# Mutating a minibinder against a DUF3135 domain-containing protein

A lone tryptophan lies near the N terminus of the target, a DUF3135 domain-containing protein from Betaproteobacteria. It belongs to a largely helical site where aromatic and aliphatic side chains mingle with arginines. The binder is a 65-residue, three-helix minibinder. All structures and binding effects described here are computed predictions, not experimental measurements.

Target sequence: MPSFDFDAWRDLAARDPAEYFRQRERLLAAFIAERPEAEADLRALQSQIDQVRALAGSPAQAARELARMLGERLEALTGYMRQLDRQVNVLHLAAQRLHPGPN

Starting binder: MLRTLNALEREAKEILRKTKGDSPDARKLRVRLDNFLYFIKTIKAELAWAFRGSPGESEVEEALA

Predicted structure:
């Protein structure tokens, strides 16, 4: 499928479940193949996702749990980006001290 | 939920597009963004499976509220 249209995925899943899972697996494998520096982390993430799916009582429950975990990762990602900005801000303040003040 | 996932995906892709270079910080950020985007794709796929054959997107959003 050339686009990742949610409705097209729903229609495929209803019409041909076996093809849906084949295309899903191919899409995820292609995602990892395009990102070799992330491969180990992505495979670990997939294992974690598989565990969530195995323990969930339904696909909807699995999606809700995965969304909650995504929220945790969003908070961590936001914190990491703020740490980078803090380091840049510290360097900026140090650079100001290297320039002559009103003395 | 699905609208939120789409918005988060757009934001993460924009940050990823701006994160260039080979510094350790740039590589770490790209890996974390790739993980985030992979997660979103997996959630969208799971939602599509969960609601296969259901009417429109708004009914899916309500079911997951």
């Amino acid at each position: 499928m050339p686009s990742f249209d949610f409705d097209a995925w729903r229609d495929l899943a209803a019409r041909d479940p076996a093809e849906y899972f084949r295309q899903r697996e191919r899409l995820l494998a292609a995602f990892i193949a395009e990102r070799p520096e992330a491969e180990a982390d992505l495979r670990a993430l997939q294992s974690q996702i598989d565990q969530v799916r195995a323990l969930a009582g339904s696909p909807a429950q699995a999606a809700r749990e995965l969304a909650r975990m995504l929220g945790e990762r969003l908070e961590a990602l936001t914190g990491y980006m703020r740490q980078l900005d803090r380091q840049v801000n510290v360097l900026h303040l140090a650079a100001q001290r290297l320039h002559p003040g009103p003395n | 939920m699905l609208r939120t996932l789409n918005a988060l995906e757009r934001e993460a892709k924009e940050i990823l597009r701006k994160t260039k270079g080979d510094s350790p910080d740039a590589r770490k950020l790209r890996v974390r963004l790739d993980n985030f985007l992979y997660f979103i794709k997996t959630i969208k796929a799971e939602l599509a499976w969960a609601f296969r054959g259901s009417p429109g997107e708004s009914e899916v959003e309500e079911a997951l509220a």

Each round applies paired binder mutations to the running best, initially the starting design, and is compared with it. Because mutations come together, explanations for either one alone are inferences.

## Round 1: D34Q and G56L

Binder Asp34, in helix 2, forms a salt bridge with target Arg35 and touches Ala38, while loop residue Gly56 grazes target Arg10. Predicted affinity is essentially unchanged, and the starting design stays. Gln34 keeps the same neighbors without the salt bridge, and Leu56 finds no lasting partner. The charge pair appears dispensable, although new contacts from helix 1 may compensate.

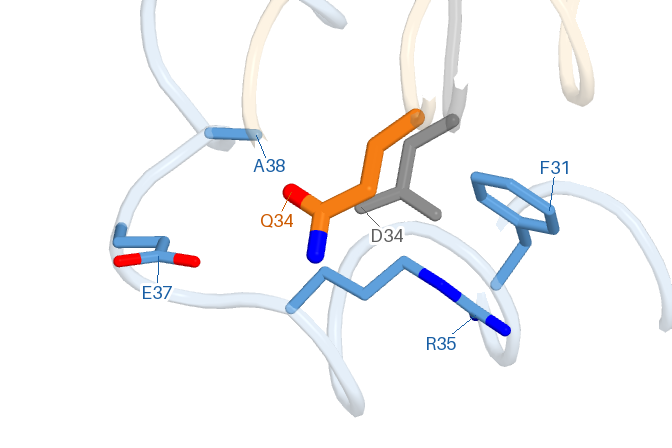
D34Q near target Arg35 and Ala38, with the old side chain gray, the new one orange and target residues blue. Throughout, dashed lines are the polar contacts of just the one model drawn; the text follows the consensus of the predictions, so the two can differ.

## Round 2: R32M and A45R

In binder helix 2, Arg32 rests against target Tyr80, and Ala45 touches target Trp9 and Arg24 while making a backbone hydrogen bond to Tyr20. Predicted affinity increases, and both mutations enter the running best. Met32 adds target Ala76 and Leu77, a nonpolar patch suited to a flexible, uncharged chain. Arg45 extends to target Phe4 and Leu27, probably using its long aliphatic stem. Binder Asn35 also gains a hydrogen bond to target Arg73.

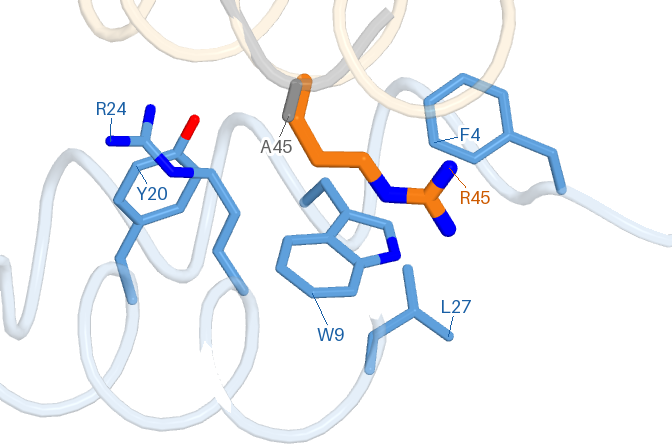
A45R among target Phe4, Trp9, Tyr20, Arg24 and Leu27.

## Round 3: N35M and Y38F

Binder Asn35 touches target Asp41 and Leu45 and hydrogen-bonds to Arg73. Binder Tyr38 occupies a pocket of target Leu28, Phe31, Ile32, Leu42, Leu45 and Ile49, hydrogen-bonding to Gln46. The variant ranks about level and is not retained. Met35 and Phe38 preserve the packing but lose the hydrogen bonds, suggesting that fit matters more here than polar groups.

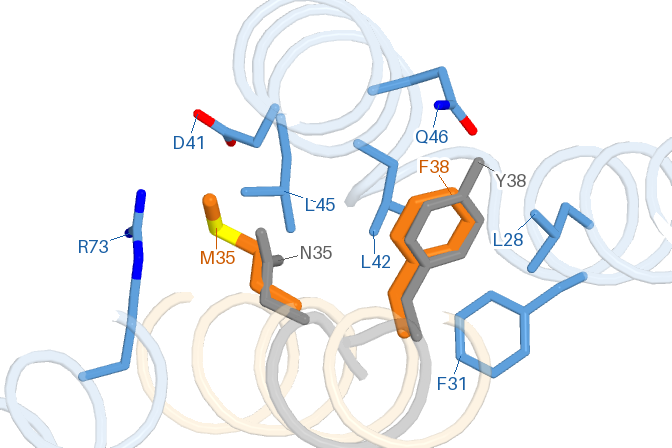
Y38F and N35M with target Leu28, Phe31, Asp41, Leu45, Gln46 and Arg73.

## Round 4: L2E and Y38W

Leu2, in binder helix 1, touches target Phe6, and Tyr38 fills the pocket just described. Predicted affinity decreases sharply. Glu2 still meets Phe6, but Trp38 contacts only target Leu27, Leu28 and Phe31, and the salt bridge from binder Arg30 to target Glu37 disappears. The indole may be too large for a pocket that accepts tyrosine or phenylalanine.

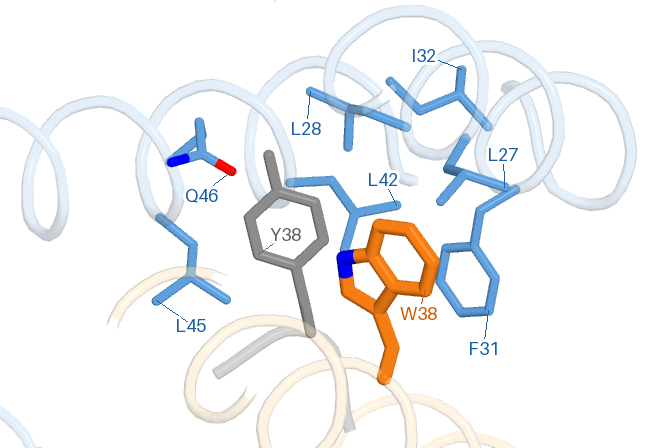
Y38W with target Leu27, Leu28, Phe31, Ile32, Leu42, Leu45 and Gln46.

## Round 5: A48E and E57Y

Binder Ala48 nestles against target Phe6, Trp9 and Arg10, whereas Glu57 in helix 3 has no persistent partner. The calculation disfavors this pair. Glu48 adds a hydrogen bond to target Tyr20 and Tyr57 reaches Phe6, but binder Arg45 loses target Phe4 and Leu27. A larger, charged residue may crowd this aromatic corner.

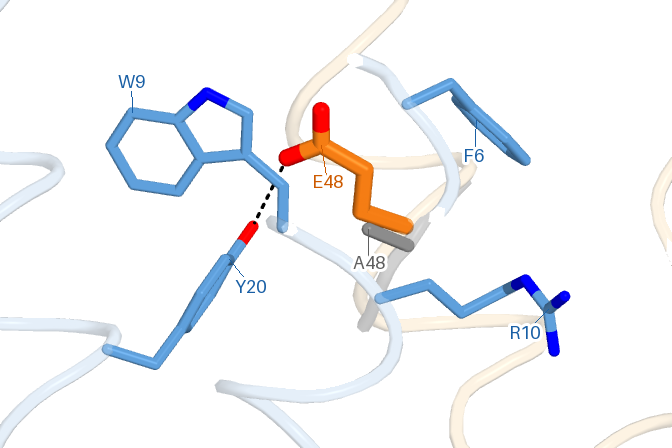
A48E beside target Phe6, Trp9, Arg10 and Tyr20.

## Round 6: L5I and M32V

Leu5 in binder helix 1 only brushes target Leu70, while Met32 spans target Ala76, Leu77 and Tyr80. The design ranks lower. Ile5 engages Leu70, but Val32 retains only Tyr80, and binder Asp25 loses its hydrogen bond to that tyrosine. Valine is probably too short to cover the patch.

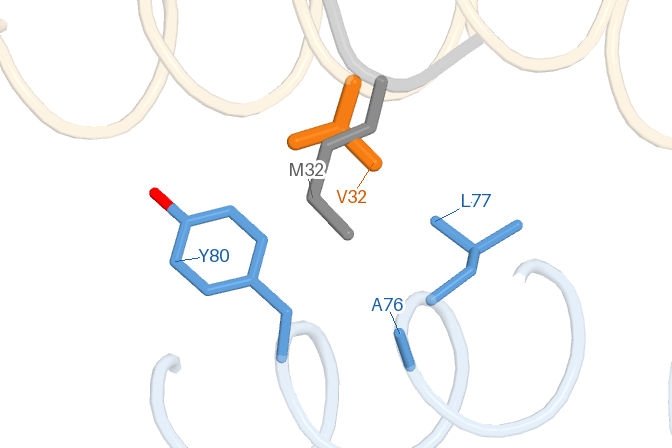
M32V opposite target Ala76, Leu77 and Tyr80.

## Round 7: L2W and M32Y

Binder Leu2 lies against target Phe6, and Met32 covers the patch beside target Tyr80. Predicted affinity decreases. Trp2 adds target Phe4, although binder Leu47 loses Phe6. Tyr32 keeps target Leu77 and Tyr80 but misses Ala76, so a rigid ring may follow this surface less well than methionine.

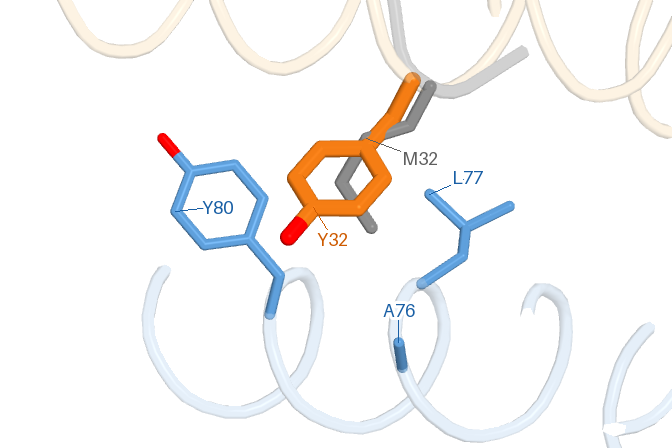
M32Y facing target Ala76, Leu77 and Tyr80.

## Round 8: L29R and E46N

In binder helix 2, Leu29 contacts target Tyr80 and Met81, and Glu46 forms salt bridges with target Arg24 and Arg53 while touching Ala62 and Ala63. This combination is disfavored by the calculation. Arg29 keeps its neighbors but brings charge to a nonpolar surface. Asn46 hydrogen-bonds to both arginines yet loses the alanines, plausibly because it is shorter.

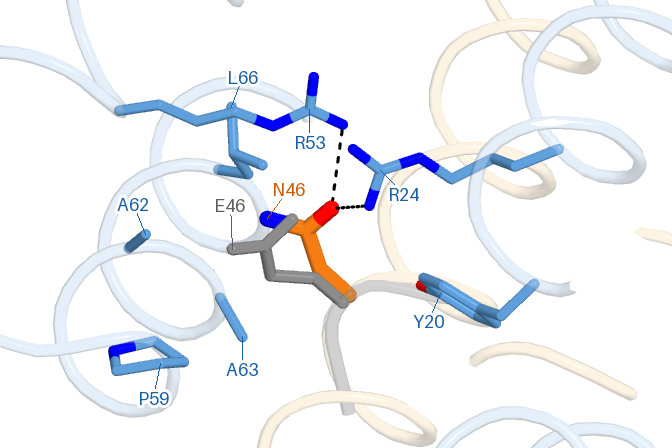
E46N with target Arg24, Arg53, Ala62 and Ala63.

## Round 9: L8I and R45Q

Leu8 in binder helix 1 touches target Leu74, and Arg45 stretches across target Phe4, Trp9, Arg24 and Leu27. The variant ranks below the running best. Ile8 scarcely reaches Leu74, and Gln45 keeps only Arg24 and the backbone bond to target Tyr20. Lost nonpolar contact at either position could be responsible.

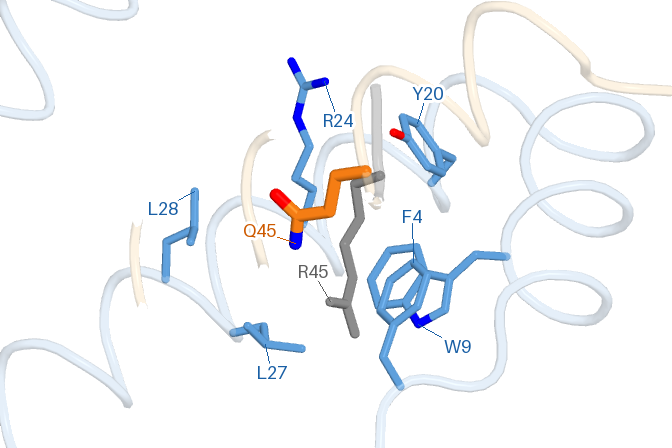
R45Q near target Phe4, Trp9, Tyr20, Arg24 and Leu27.

## Round 10: L29V and F36W

Binder Leu29 meets target Tyr80 and Met81, and Phe36, also in helix 2, lies against target Leu70, Arg73, Leu74 and Leu77. Predicted affinity falls. Val29 loses Met81, and Trp36, despite its size, loses Leu77. The original shapes seem to match this target helix more closely.

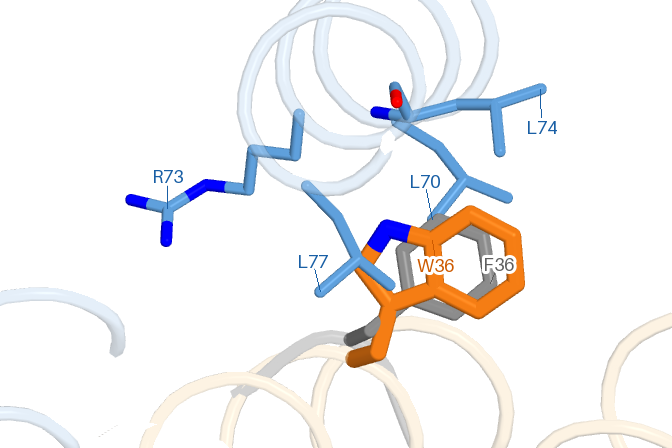
F36W along target Leu70, Arg73, Leu74 and Leu77.

## Round 11: R45L and F51Y

Binder Arg45 covers the surface from target Trp9 to Leu27, while Phe51, ending helix 2, skims target Arg10. The ranking hardly moves, so the running best stands. Leu45 keeps the arginine's partners and adds target Leu28, and Tyr51 makes a backbone hydrogen bond to Arg10. Position 45 appears to need nonpolar reach more than positive charge.

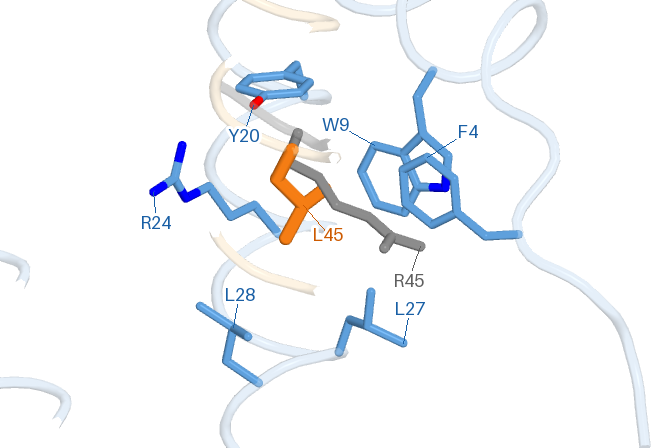
R45L among target Phe4, Trp9, Arg24, Leu27 and Leu28.

## Round 12: N35Y and E57R

Binder Asn35 sits by target Asp41, Leu45 and Arg73, and Glu57 has no stable contact. The design ranks far lower. Tyr35 trades those partners for target Ala38, Arg57 reaches target Asp7, and the salt bridge to target Glu37 is lost. A bulky ring may displace helix 2 where flexible methionine is tolerated.

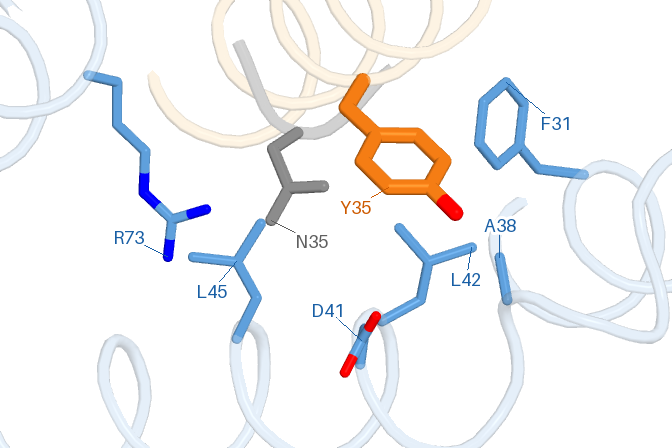
N35Y with target Ala38, Asp41, Leu45 and Arg73.

## Round 13: L2T and R45V

Binder Leu2 touches target Phe6, and Arg45 reaches past target Trp9 to Leu27. The calculation disfavors the change. Thr2 keeps Phe6, but helix 1 loses contact with target Ala67 and Leu74. Val45, like alanine and glutamine, misses Leu27, supporting the inference that reach matters.

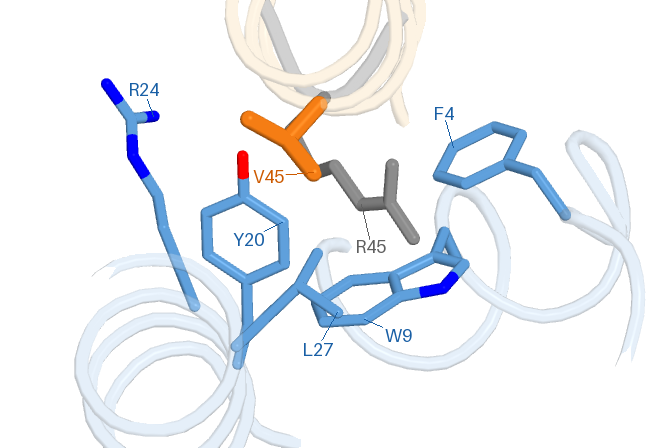
R45V near target Phe4, Trp9, Tyr20, Arg24 and Leu27.

## Round 14: T42Q and E46Q

Thr42 in binder helix 2 touches target Ile49, and Glu46 bridges target Arg24 and Arg53. Predicted affinity holds roughly steady, and the pair is not kept. Gln42 adds target Leu28 and hydrogen bonds to target Gln46 and Arg53. Binder Gln46 hydrogen-bonds to Arg53 and the target Pro59 backbone and, unlike asparagine, retains Ala62 and Ala63. These contacts may offset the lost salt bridges.

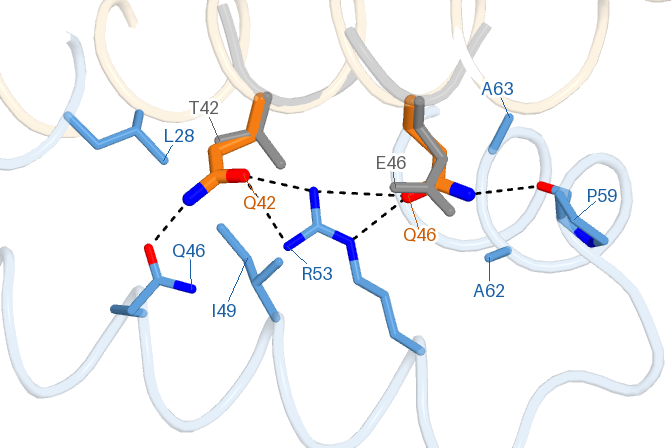
E46Q and T42Q with target Leu28, Gln46, Arg53, Pro59, Ala62 and Ala63.

## Round 15: L33I and R52E

Leu33 in binder helix 2 contacts target Leu77, and loop residue Arg52 lies over target Ala13 and Ala14. The pair ranks lower. Both replacements keep their partners and Glu52 adds a hydrogen bond to the Ala14 backbone, while binder Leu47 loses target Phe6. The contacts offer no clear explanation.

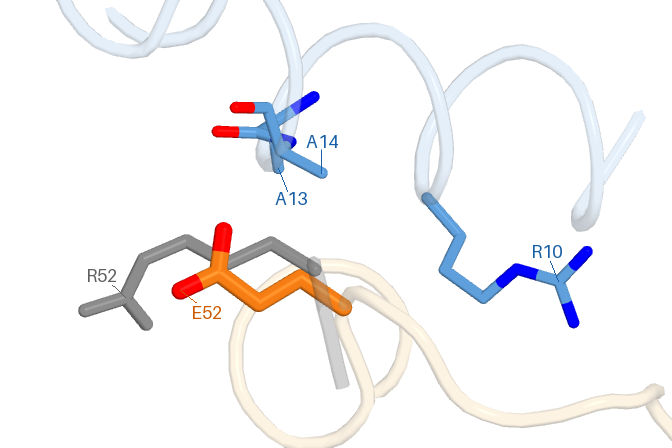
R52E beside target Arg10, Ala13 and Ala14.

## Round 16: L2V and F39W

Binder Leu2 adjoins target Phe6, and Phe39 in helix 2 sits among target Leu45, Leu66, Met69, Leu70 and Arg73. Predicted affinity decreases. Val2 keeps Phe6, and Trp39 adds target Gln48, Ile49 and a hydrogen bond to the Leu66 backbone. However, binder Asn35 loses its bond to Arg73, possibly a sign of crowding.

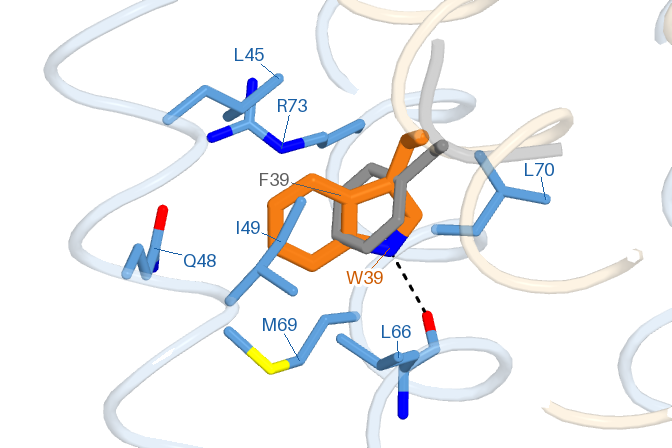
F39W among target Leu45, Gln48, Ile49, Leu66, Met69, Leu70 and Arg73.

## Round 17: D25N and F39L

Asp25 in binder helix 2 hydrogen-bonds to target Tyr80 and touches Leu84, while Phe39 occupies the cavity by target Leu66 and Met69. The calculation favors this pair, which joins the running best. Asn25 keeps both contacts without placing a charge beside leucine. Leu39 gives up target Leu45 and Arg73 and picks up Ile49. A smaller aliphatic side chain may fit more comfortably, though either mutation could account for the gain.

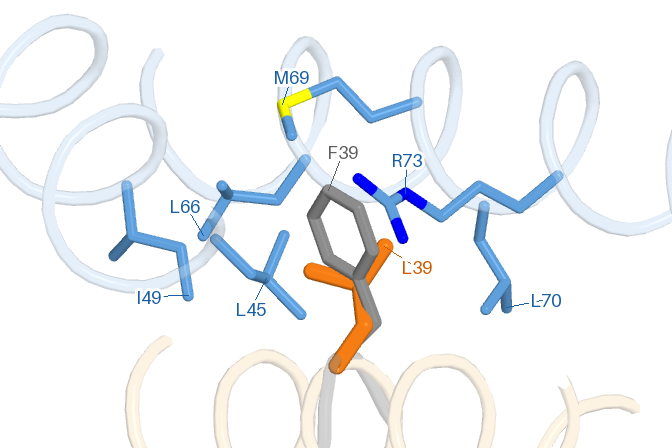
F39L among target Leu45, Ile49, Leu66, Met69, Leu70 and Arg73.

## The final design

The overall best carries D25N, R32M, F39L and A45R. It ranks far higher than the starting design, and its interface is predicted with confidence.

Final binder: MLRTLNALEREAKEILRKTKGDSPNARKLRVMLDNFLYLIKTIKRELAWAFRGSPGESEVEEALA

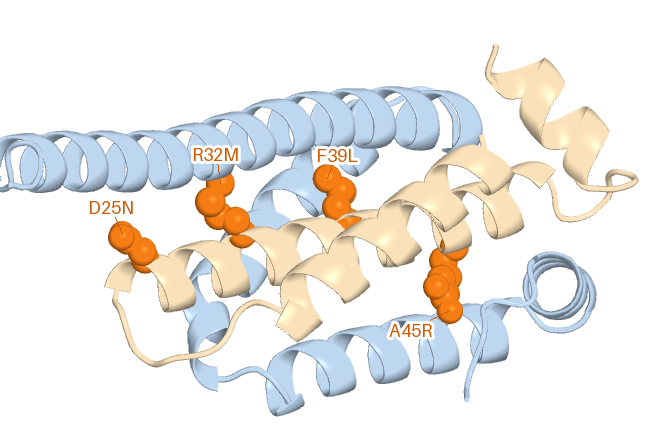
The final complex, with the target pale blue, the binder pale orange and the mutated side chains as orange spheres.

## What the target wants from a binder

The predictions favor a long helix whose nonpolar side chains match the target's hollows in size. At its center, binder position 38 suits tyrosine or phenylalanine, position 39 leucine and position 36 phenylalanine. Toward target Tyr80, the favored combination is methionine at 32, leucine at 29 and neutral asparagine at 25.

Near target Trp9, the predictions favor arginine or leucine at binder position 45, reaching target Leu27, and a small alanine at 48. Position 46 suits glutamate, or glutamine alongside Gln42, long enough to meet both target Arg53 and Ala62. Binder Trp49 contacts target Tyr20 and Phe21 but is never varied.

Disfavored designs include those with tryptophan at 36, 38 or 39, tyrosine at 32 or 35, valine at 29, 32 or 45, glutamine at 45, or any tested replacement of Leu2, though each comes with a second mutation. Overall, the calculations appear to reward a close nonpolar fit more consistently than added bulk or extra hydrogen bonds.